The target is a DUF3124 domain-containing protein from Thiothrix, possibly a single domain of it. The site combines helix, strand and loop residues, with nonpolar side chains among charged ones. The binder is a nanobody, numbered sequentially along its chain rather than by an antibody scheme. All structures and binding effects here come from computation, not experiment.

Target sequence: MKNNKRFALIFATWLASLPVQAETTRLDDSASVRSVVEASSVSDEQGVPLADSYDARFMVLKFGSVQYRLATAAYKGQTAKIYYVIPAVIEGLQNPNALTVNWKGNSLFAEGEGHAGDRKLVWSGTVTEDWMQDEVELEMQVELAQLRLREGQRFGFESYFEIETNE

Starting nanobody: QVQLVESGGGLVQAGGSLRLSCAASGRTENILWMGWFRQAPGKEREFVAVVFQFLPATDYAHSVKGRFTISRDNAKNTVYLQMNSLKPEDTAVYYCAVKFVDEDEGLKTYWGQGTQVTVSS

In silico complex, binder last:
């Protein structure tokens, strides 16, 4: 009686390894300064106040410095990446590319630019602090033709942070 | 089309206060902002204040900042201009304006009929 163990040896390697998975979690930013963030200016693409612009195609909203304070105690000693995330679905916006967010950190976060649905790296390293804080200069640009505003509808969204740890 | 009805103008002594109202009716979709402009005799119409419909954002002419406050009542689609510490140089016809975002025509502004504000010494 012949044994078919030759075929069994070919498939033995299929169970040899599991990939290491990065773990991604939304960071707690509830300690950030959360007073209503008002745009310090609203202009067209040329810097003219929007109320005075005849032919604006974009509005530019400058928010000045926004304080973020991220709870990072749970990650101390871990190598991690932190991402700034812009929501993919934004009420009142027909095209995610019609929104551009520009940010510039003062001390901690890398500067960048993104659209709705983007997830951009802003920090990488070993977490050493219970809290990670920065002042972020924030600007938004919106293509006006892509706005669809029903009566009483607010245009707005909240960006957030994600942390990715390597295991 | 939108219709704009202004009220609240009048004669007031320097240092006094007035509150202007502007009610919008008809089409109210795709409003970018509602605001106030003014025109003194022999001068061009100038920006006074704006409130954006979809953001918690306002803007003011430098000459009125700290004295005038724009606000809105979304339930009534009405914008207000509270004018405090009035000066003779605030004397003008005050116009309500609405700016729409139109898919085909871009930005389009509609104007009210105006209300007279006179500030005497």

At the start, the nanobody's CDR1 reaches target Leu149 and Glu151, CDR2 lies against target Val42, Met59 and Phe155, and CDR3 meets target Ala56, Leu144 and Arg148. Each design modifies the best design so far and is compared with it. Substitutions always refer to the nanobody.

## Design 1: position 33

Trp33Phe, in CDR1, is predicted to stabilize the complex and is carried forward. Either ring packs against target Ala51, so the smaller one appears sufficient. Binder Asn30 gains a hydrogen bond to the backbone of target Leu147, while binder Leu32 and Leu107 lose contact with target Leu50 and Leu144, respectively. The benefit may come from this resettling of the loops.

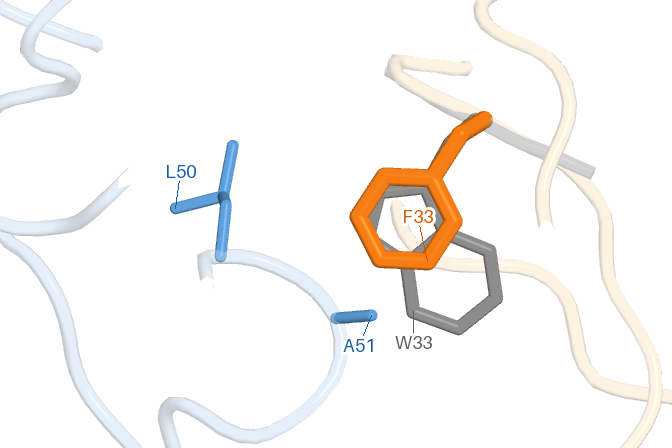
Trp33Phe beside target Leu50 and Ala51, with the old side chain gray, the new one orange and the target's residues blue. The close-ups each come from a single predicted structure, whose polar contacts are dashed; the text goes by what most predictions agree on, which may be fewer bonds.

## Design 2: position 53

Gln53Tyr, in CDR2, makes no appreciable predicted difference and is not kept. Glutamine only grazes target Gly152, and tyrosine only grazes target Gln153, so the ring seems to find little surface to cover.

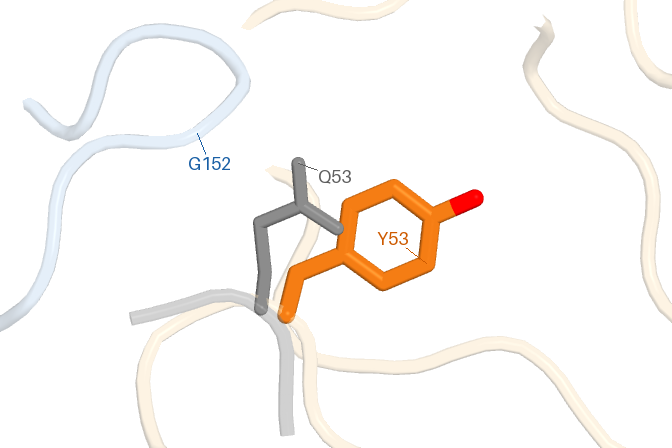
Gln53Tyr near target Gly152.

## Design 3: positions 50 and 58

Val50Trp/Thr58Leu, both in CDR2, gives a predicted loss and is dropped. Tryptophan keeps valine's contact with target Ala51 and adds target Val42, but binder Leu107 leaves target Ala56. Neither residue at position 58 steadily touches the target. The bulky ring may displace CDR3, although the two substitutions cannot be separated.

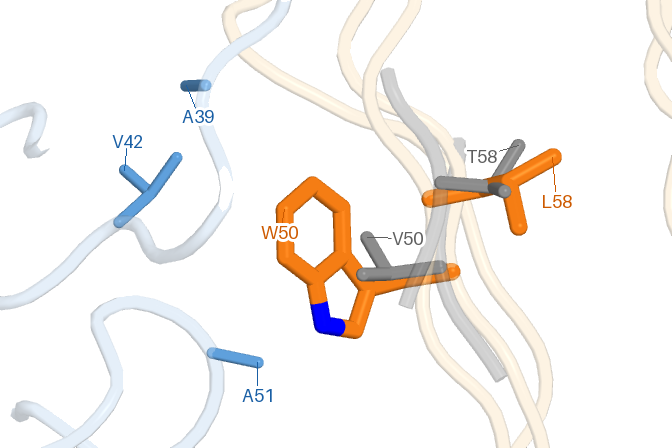
Val50Trp/Thr58Leu with target Ala39, Val42 and Ala51.

## Design 4: positions 52 and 101

Phe52Trp/Val101Ala is predicted to stabilize the complex and becomes the best design so far. In CDR2, tryptophan retains target Val42 and Leu50 and extends to target Ala39. In CDR3, alanine touches target Leu147 as well as Leu144, which valine already met.

Binder Leu107 gains packing against target Leu50 and Ser53 and a backbone hydrogen bond with target Ala56, while binder Leu55 loses target Leu61. A broader ring and a smaller CDR3 side chain may together allow closer seating.

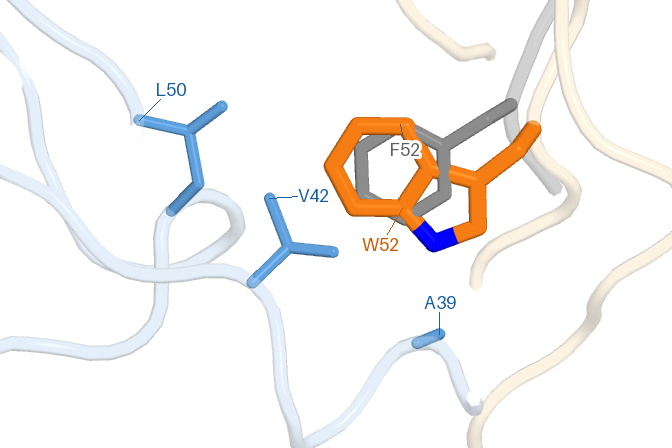
Phe52Trp with target Ala39, Val42 and Leu50.

## Design 5: positions 28, 55 and 107

Thr28Asp/Leu55Phe/Leu107Phe brings a large predicted loss and is discarded. The nanobody can no longer be placed reliably, so only the old contacts offer clues. Binder Thr28 lay against target Glu151, which could repel an aspartate, and binder Leu55 made only glancing contact. Binder Leu107 nestled among target Leu50, Ser53, Tyr54, Ala56 and Leu144, where a rigid ring may not fit.

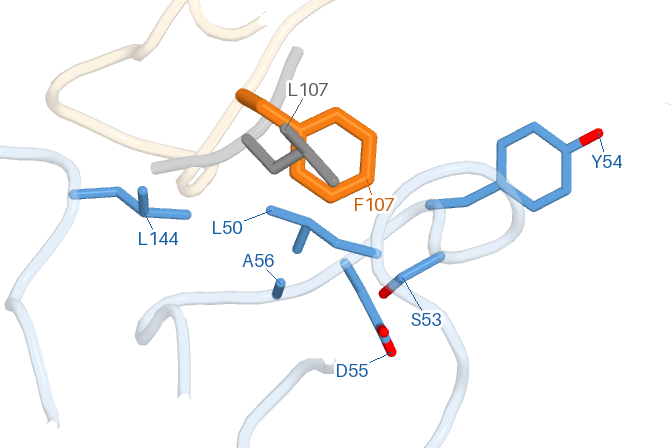
Leu107Phe amid target Leu50, Ser53, Tyr54, Ala56 and Leu144.

## Design 6: position 28

With Thr28Ile in CDR1, predicted stability is essentially unchanged, and threonine stays. Isoleucine gives up the packing against target Glu151, and binder Asn77 loses its hydrogen bond to that glutamate. These contacts seem to contribute little.

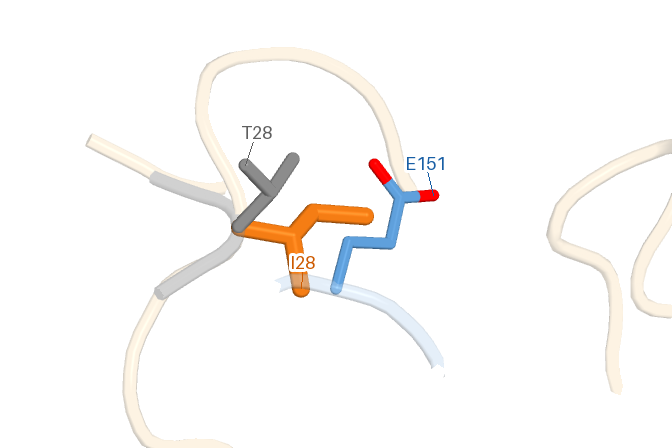
Thr28Ile near target Glu151.

## Design 7: positions 33, 52, 59 and 99

Phe33Trp/Trp52Arg/Asp59Gln/Lys99Tyr is predicted to destabilize the complex greatly and is not retained. No dependable binding mode emerges. Arginine puts a charge where tryptophan covered nonpolar target Ala39, Val42 and Leu50, a plausible cause. However, the design also undoes the favorable change at position 33, alters the residue 59 contact with target Ala39, and removes the lysine that hydrogen-bonded to the backbone of target Ser53.

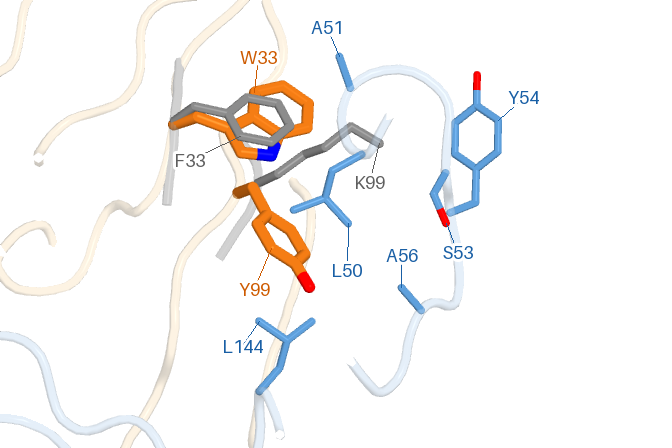
Lys99Tyr and Phe33Trp, overlaid on the earlier pose, with target Leu50, Ala51, Ser53 and Tyr54.

## Design 8: positions 30 and 107

For Asn30Gly/Leu107Lys, the predicted loss is large, and the design is set aside. Its position on the target is uncertain. Binder Asn30 hydrogen-bonded to the backbone of target Leu147 and Leu149, and glycine has no side chain to do so. Lysine brings a charge to leucine's largely nonpolar niche by target Leu50, Ala56 and Leu144. Either could be responsible.

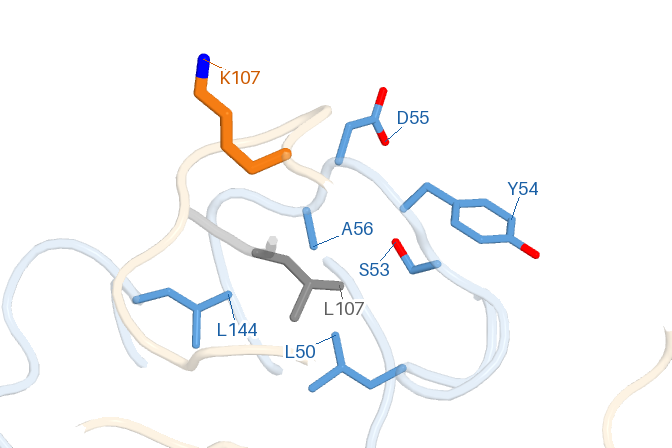
Leu107Lys, overlaid on the earlier pose, with target Leu50, Tyr54, Ala56 and Leu144.

## Design 9: positions 28, 29 and 54

Thr28Ala/Glu29Asp/Phe54Ala yields a predicted gain and is adopted. In CDR1, Ala28 still rests on target Glu151, and residue 29 remains peripheral. In CDR2, Ala54 gives up the ring's packing against target Met59, Leu149, Arg154 and Phe155, but forms a backbone hydrogen bond with that phenylalanine.

Binder Gln53 now meets target Gly152, and binder Leu55 regains target Leu61. The loop may settle differently, though the contacts do not clearly explain the gain.

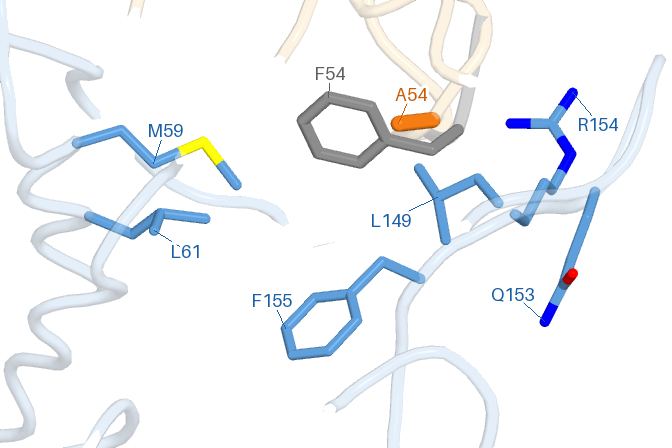
Phe54Ala with target Met59, Leu149, Arg154 and Phe155.

## Design 10: position 56

Pro56Gly, in CDR2, is predicted to be neutral and is not taken up. Proline brushes target Glu38 and Arg154, and glycine only the arginine. Proline's rigidity appears unnecessary in this setting.

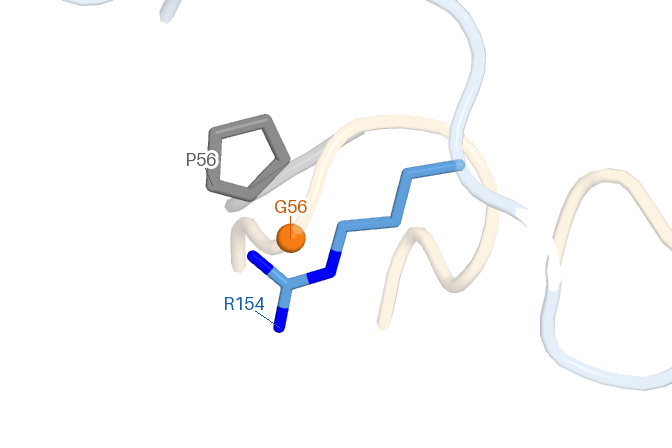
Pro56Gly near target Arg154.

## Design 11: position 106

Gly106Leu, in CDR3, is predicted to destabilize the complex severely, so glycine stays. No convincing arrangement is found for the variant. Glycine only skims target Ala56, Leu144 and Ala145, yet it matters. There may be no room for a side chain, or the loop may need a backbone shape that glycine adopts most easily.

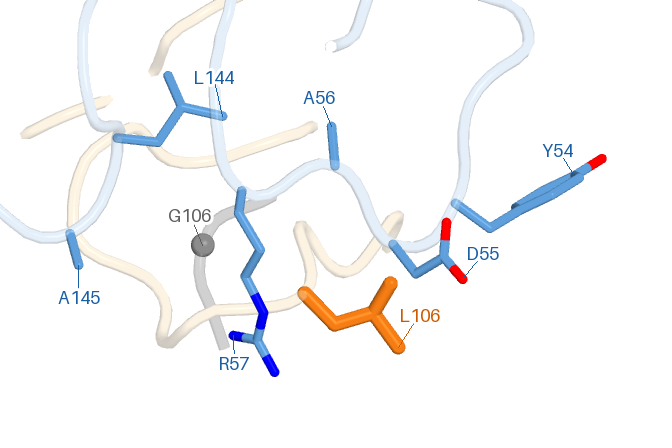
Gly106Leu, overlaid on the earlier pose, with target Ala56, Leu144 and Ala145.

## Design 12: position 28

Ala28Thr leaves predicted stability about level, and alanine remains. Both residues pack against target Glu151, and threonine adds a hydrogen bond to it. That bond probably offers little over the ones both partners can make with water.

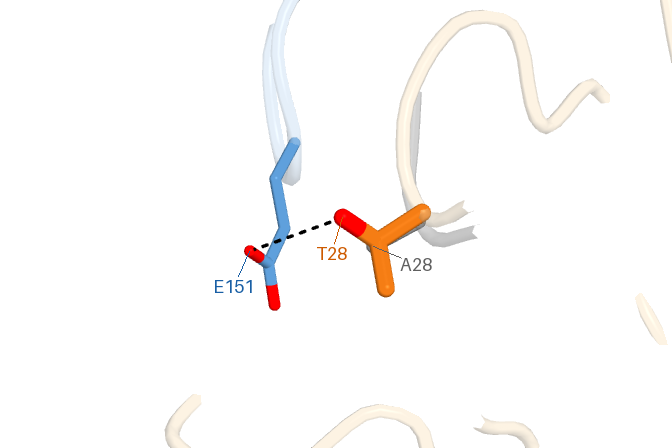
Ala28Thr beside target Glu151.

## Design 13: positions 32, 33 and 106

Leu32Phe/Phe33Asp/Gly106Leu produces a large predicted loss and is abandoned. The complex has no well-defined geometry. Binder Leu32 had packed against target Leu144, and binder Phe33 against target Leu50 and Ala51, poor partners for an aspartate. Since Gly106Leu alone causes a similar loss, this design says little about the CDR1 substitutions.

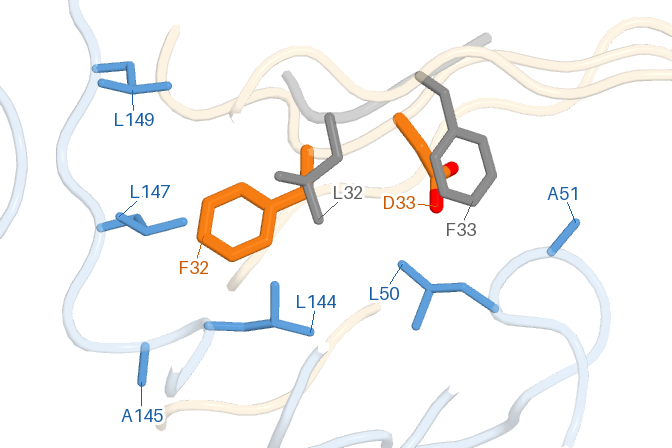
Leu32Phe/Phe33Asp with target Leu50, Ala51 and Leu144.

## Design 14: positions 29, 53 and 54

Asp29Ser/Gln53Asn/Ala54Leu is predicted to destabilize the complex and goes no further. Residue 29 remains marginal, and the shorter Asn53 loses glutamine's packing against target Gly152. Leu54 reaches target Met59 and Phe155, but a backbone hydrogen bond to target Arg154 replaces the one with Phe155. Binder Leu55 also leaves target Leu61. The added packing may fail to offset a shifted CDR2.

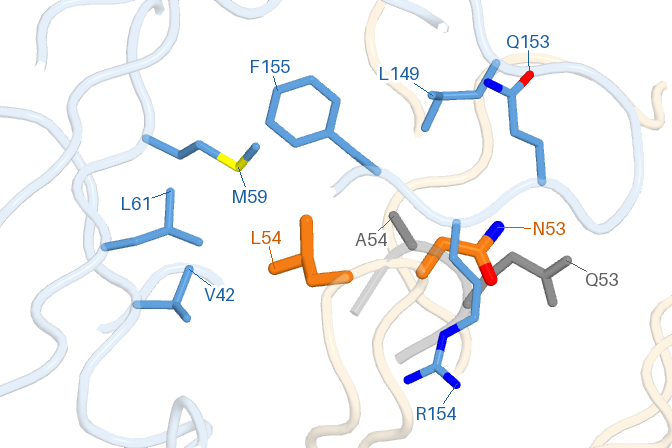
Ala54Leu and Gln53Asn with target Met59, Leu61, Arg154 and Phe155.

## Design 15: positions 32 and 53

Leu32His/Gln53Asp results in a large predicted loss and is not kept. The variant cannot be positioned with confidence. Histidine is a more polar partner than leucine for target Leu144. Aspartate replaces the glutamine lying on target Gly152 and may bring a negative charge near target Glu151. Neither explanation is tested separately.

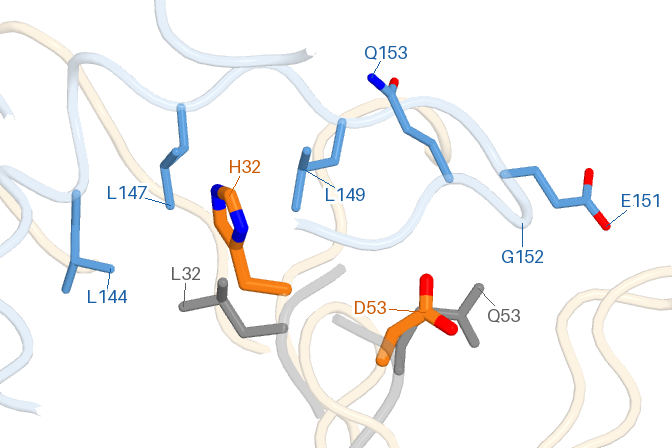
Gln53Asp and Leu32His with target Leu144, Glu151 and Gly152.

## Design 16: positions 28, 54, 55 and 99

Ala28Thr/Ala54Phe/Leu55Ile/Lys99Gly gives a predicted gain and is carried forward. Residue 28 stays against target Glu151. Phe54 keeps the backbone hydrogen bond with target Phe155 while packing against it, Met59 and Leu61. Ile55 loses leucine's contact with target Leu61 and the backbone bond to target Arg154, which binder Pro56 now packs against.

Gly99 gives up lysine's contact with target Ala51 and its hydrogen bond to target Ser53. Binder Phe33, Gln53 and Leu107 also lose target Leu50, Gly152 and Leu144, respectively. The ring's nonpolar packing may outweigh these losses, but no single substitution can be credited.

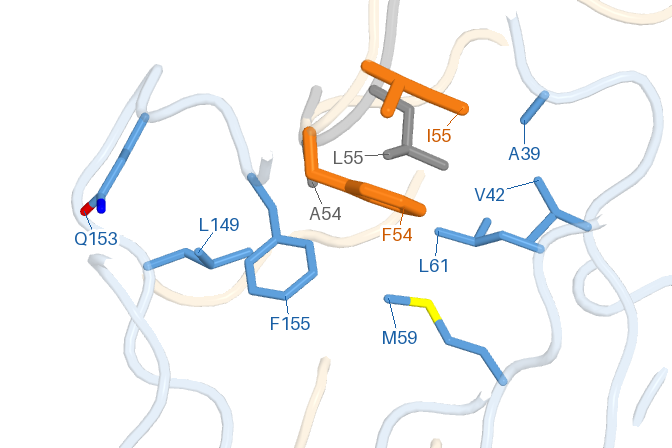
Ala54Phe and Leu55Ile with target Val42, Met59, Leu61 and Phe155.

## What the target wants

Design 16 is the best overall, with a confidently modelled interface and a large predicted gain over the start. Its net substitutions are Glu29Asp, Trp33Phe, Phe52Trp, Leu55Ile, Lys99Gly and Val101Ala.

Final nanobody: QVQLVESGGGLVQAGGSLRLSCAASGRTDNILFMGWFRQAPGKEREFVAVVWQFIPATDYAHSVKGRFTISRDNAKNTVYLQMNSLKPEDTAVYYCAVGFADEDEGLKTYWGQGTQVTVSS

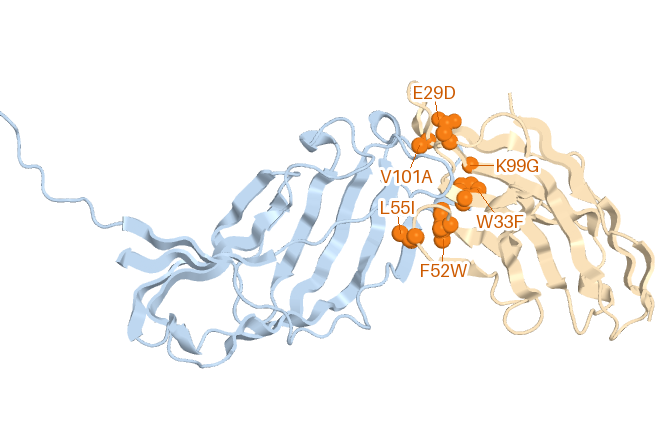
The whole final complex, with the target pale blue, the binder pale orange and side chains that differ from the start as orange spheres.

The predictions favor nonpolar side chains matched to the available space. Target Ala51 is surrounded by binder Phe33, Phe37, Phe47 and Val50, with phenylalanine preferred to tryptophan at 33. Binder Trp52 covers target Val42 and Leu50, and binder Leu107 meets target Leu50, Ser53 and Ala56. Binder Leu32 and the small Ala101 lie against target Leu144.

The target's backbone supplies polar anchors: Leu147 and Leu149 for binder Asn30, Ala56 for binder Leu107, and Phe155 for binder residue 54. Both phenylalanine and alanine at 54 appear in favored designs that keep this bond. Binder Glu103 adds a salt bridge to target Arg148, though its value is untested.

The predictions favor keeping glycine at binder position 106. Less certainly, because the substitutions came in groups, they argue against extra bulk at 50 or 107, charge at 52 or 107, a polar residue at 32, and removal of Asn30. Positions 28, 53 and 56 tolerate the single substitutions tried without predicted benefit, but aspartate at 28 or 53, near target Glu151, deserves caution.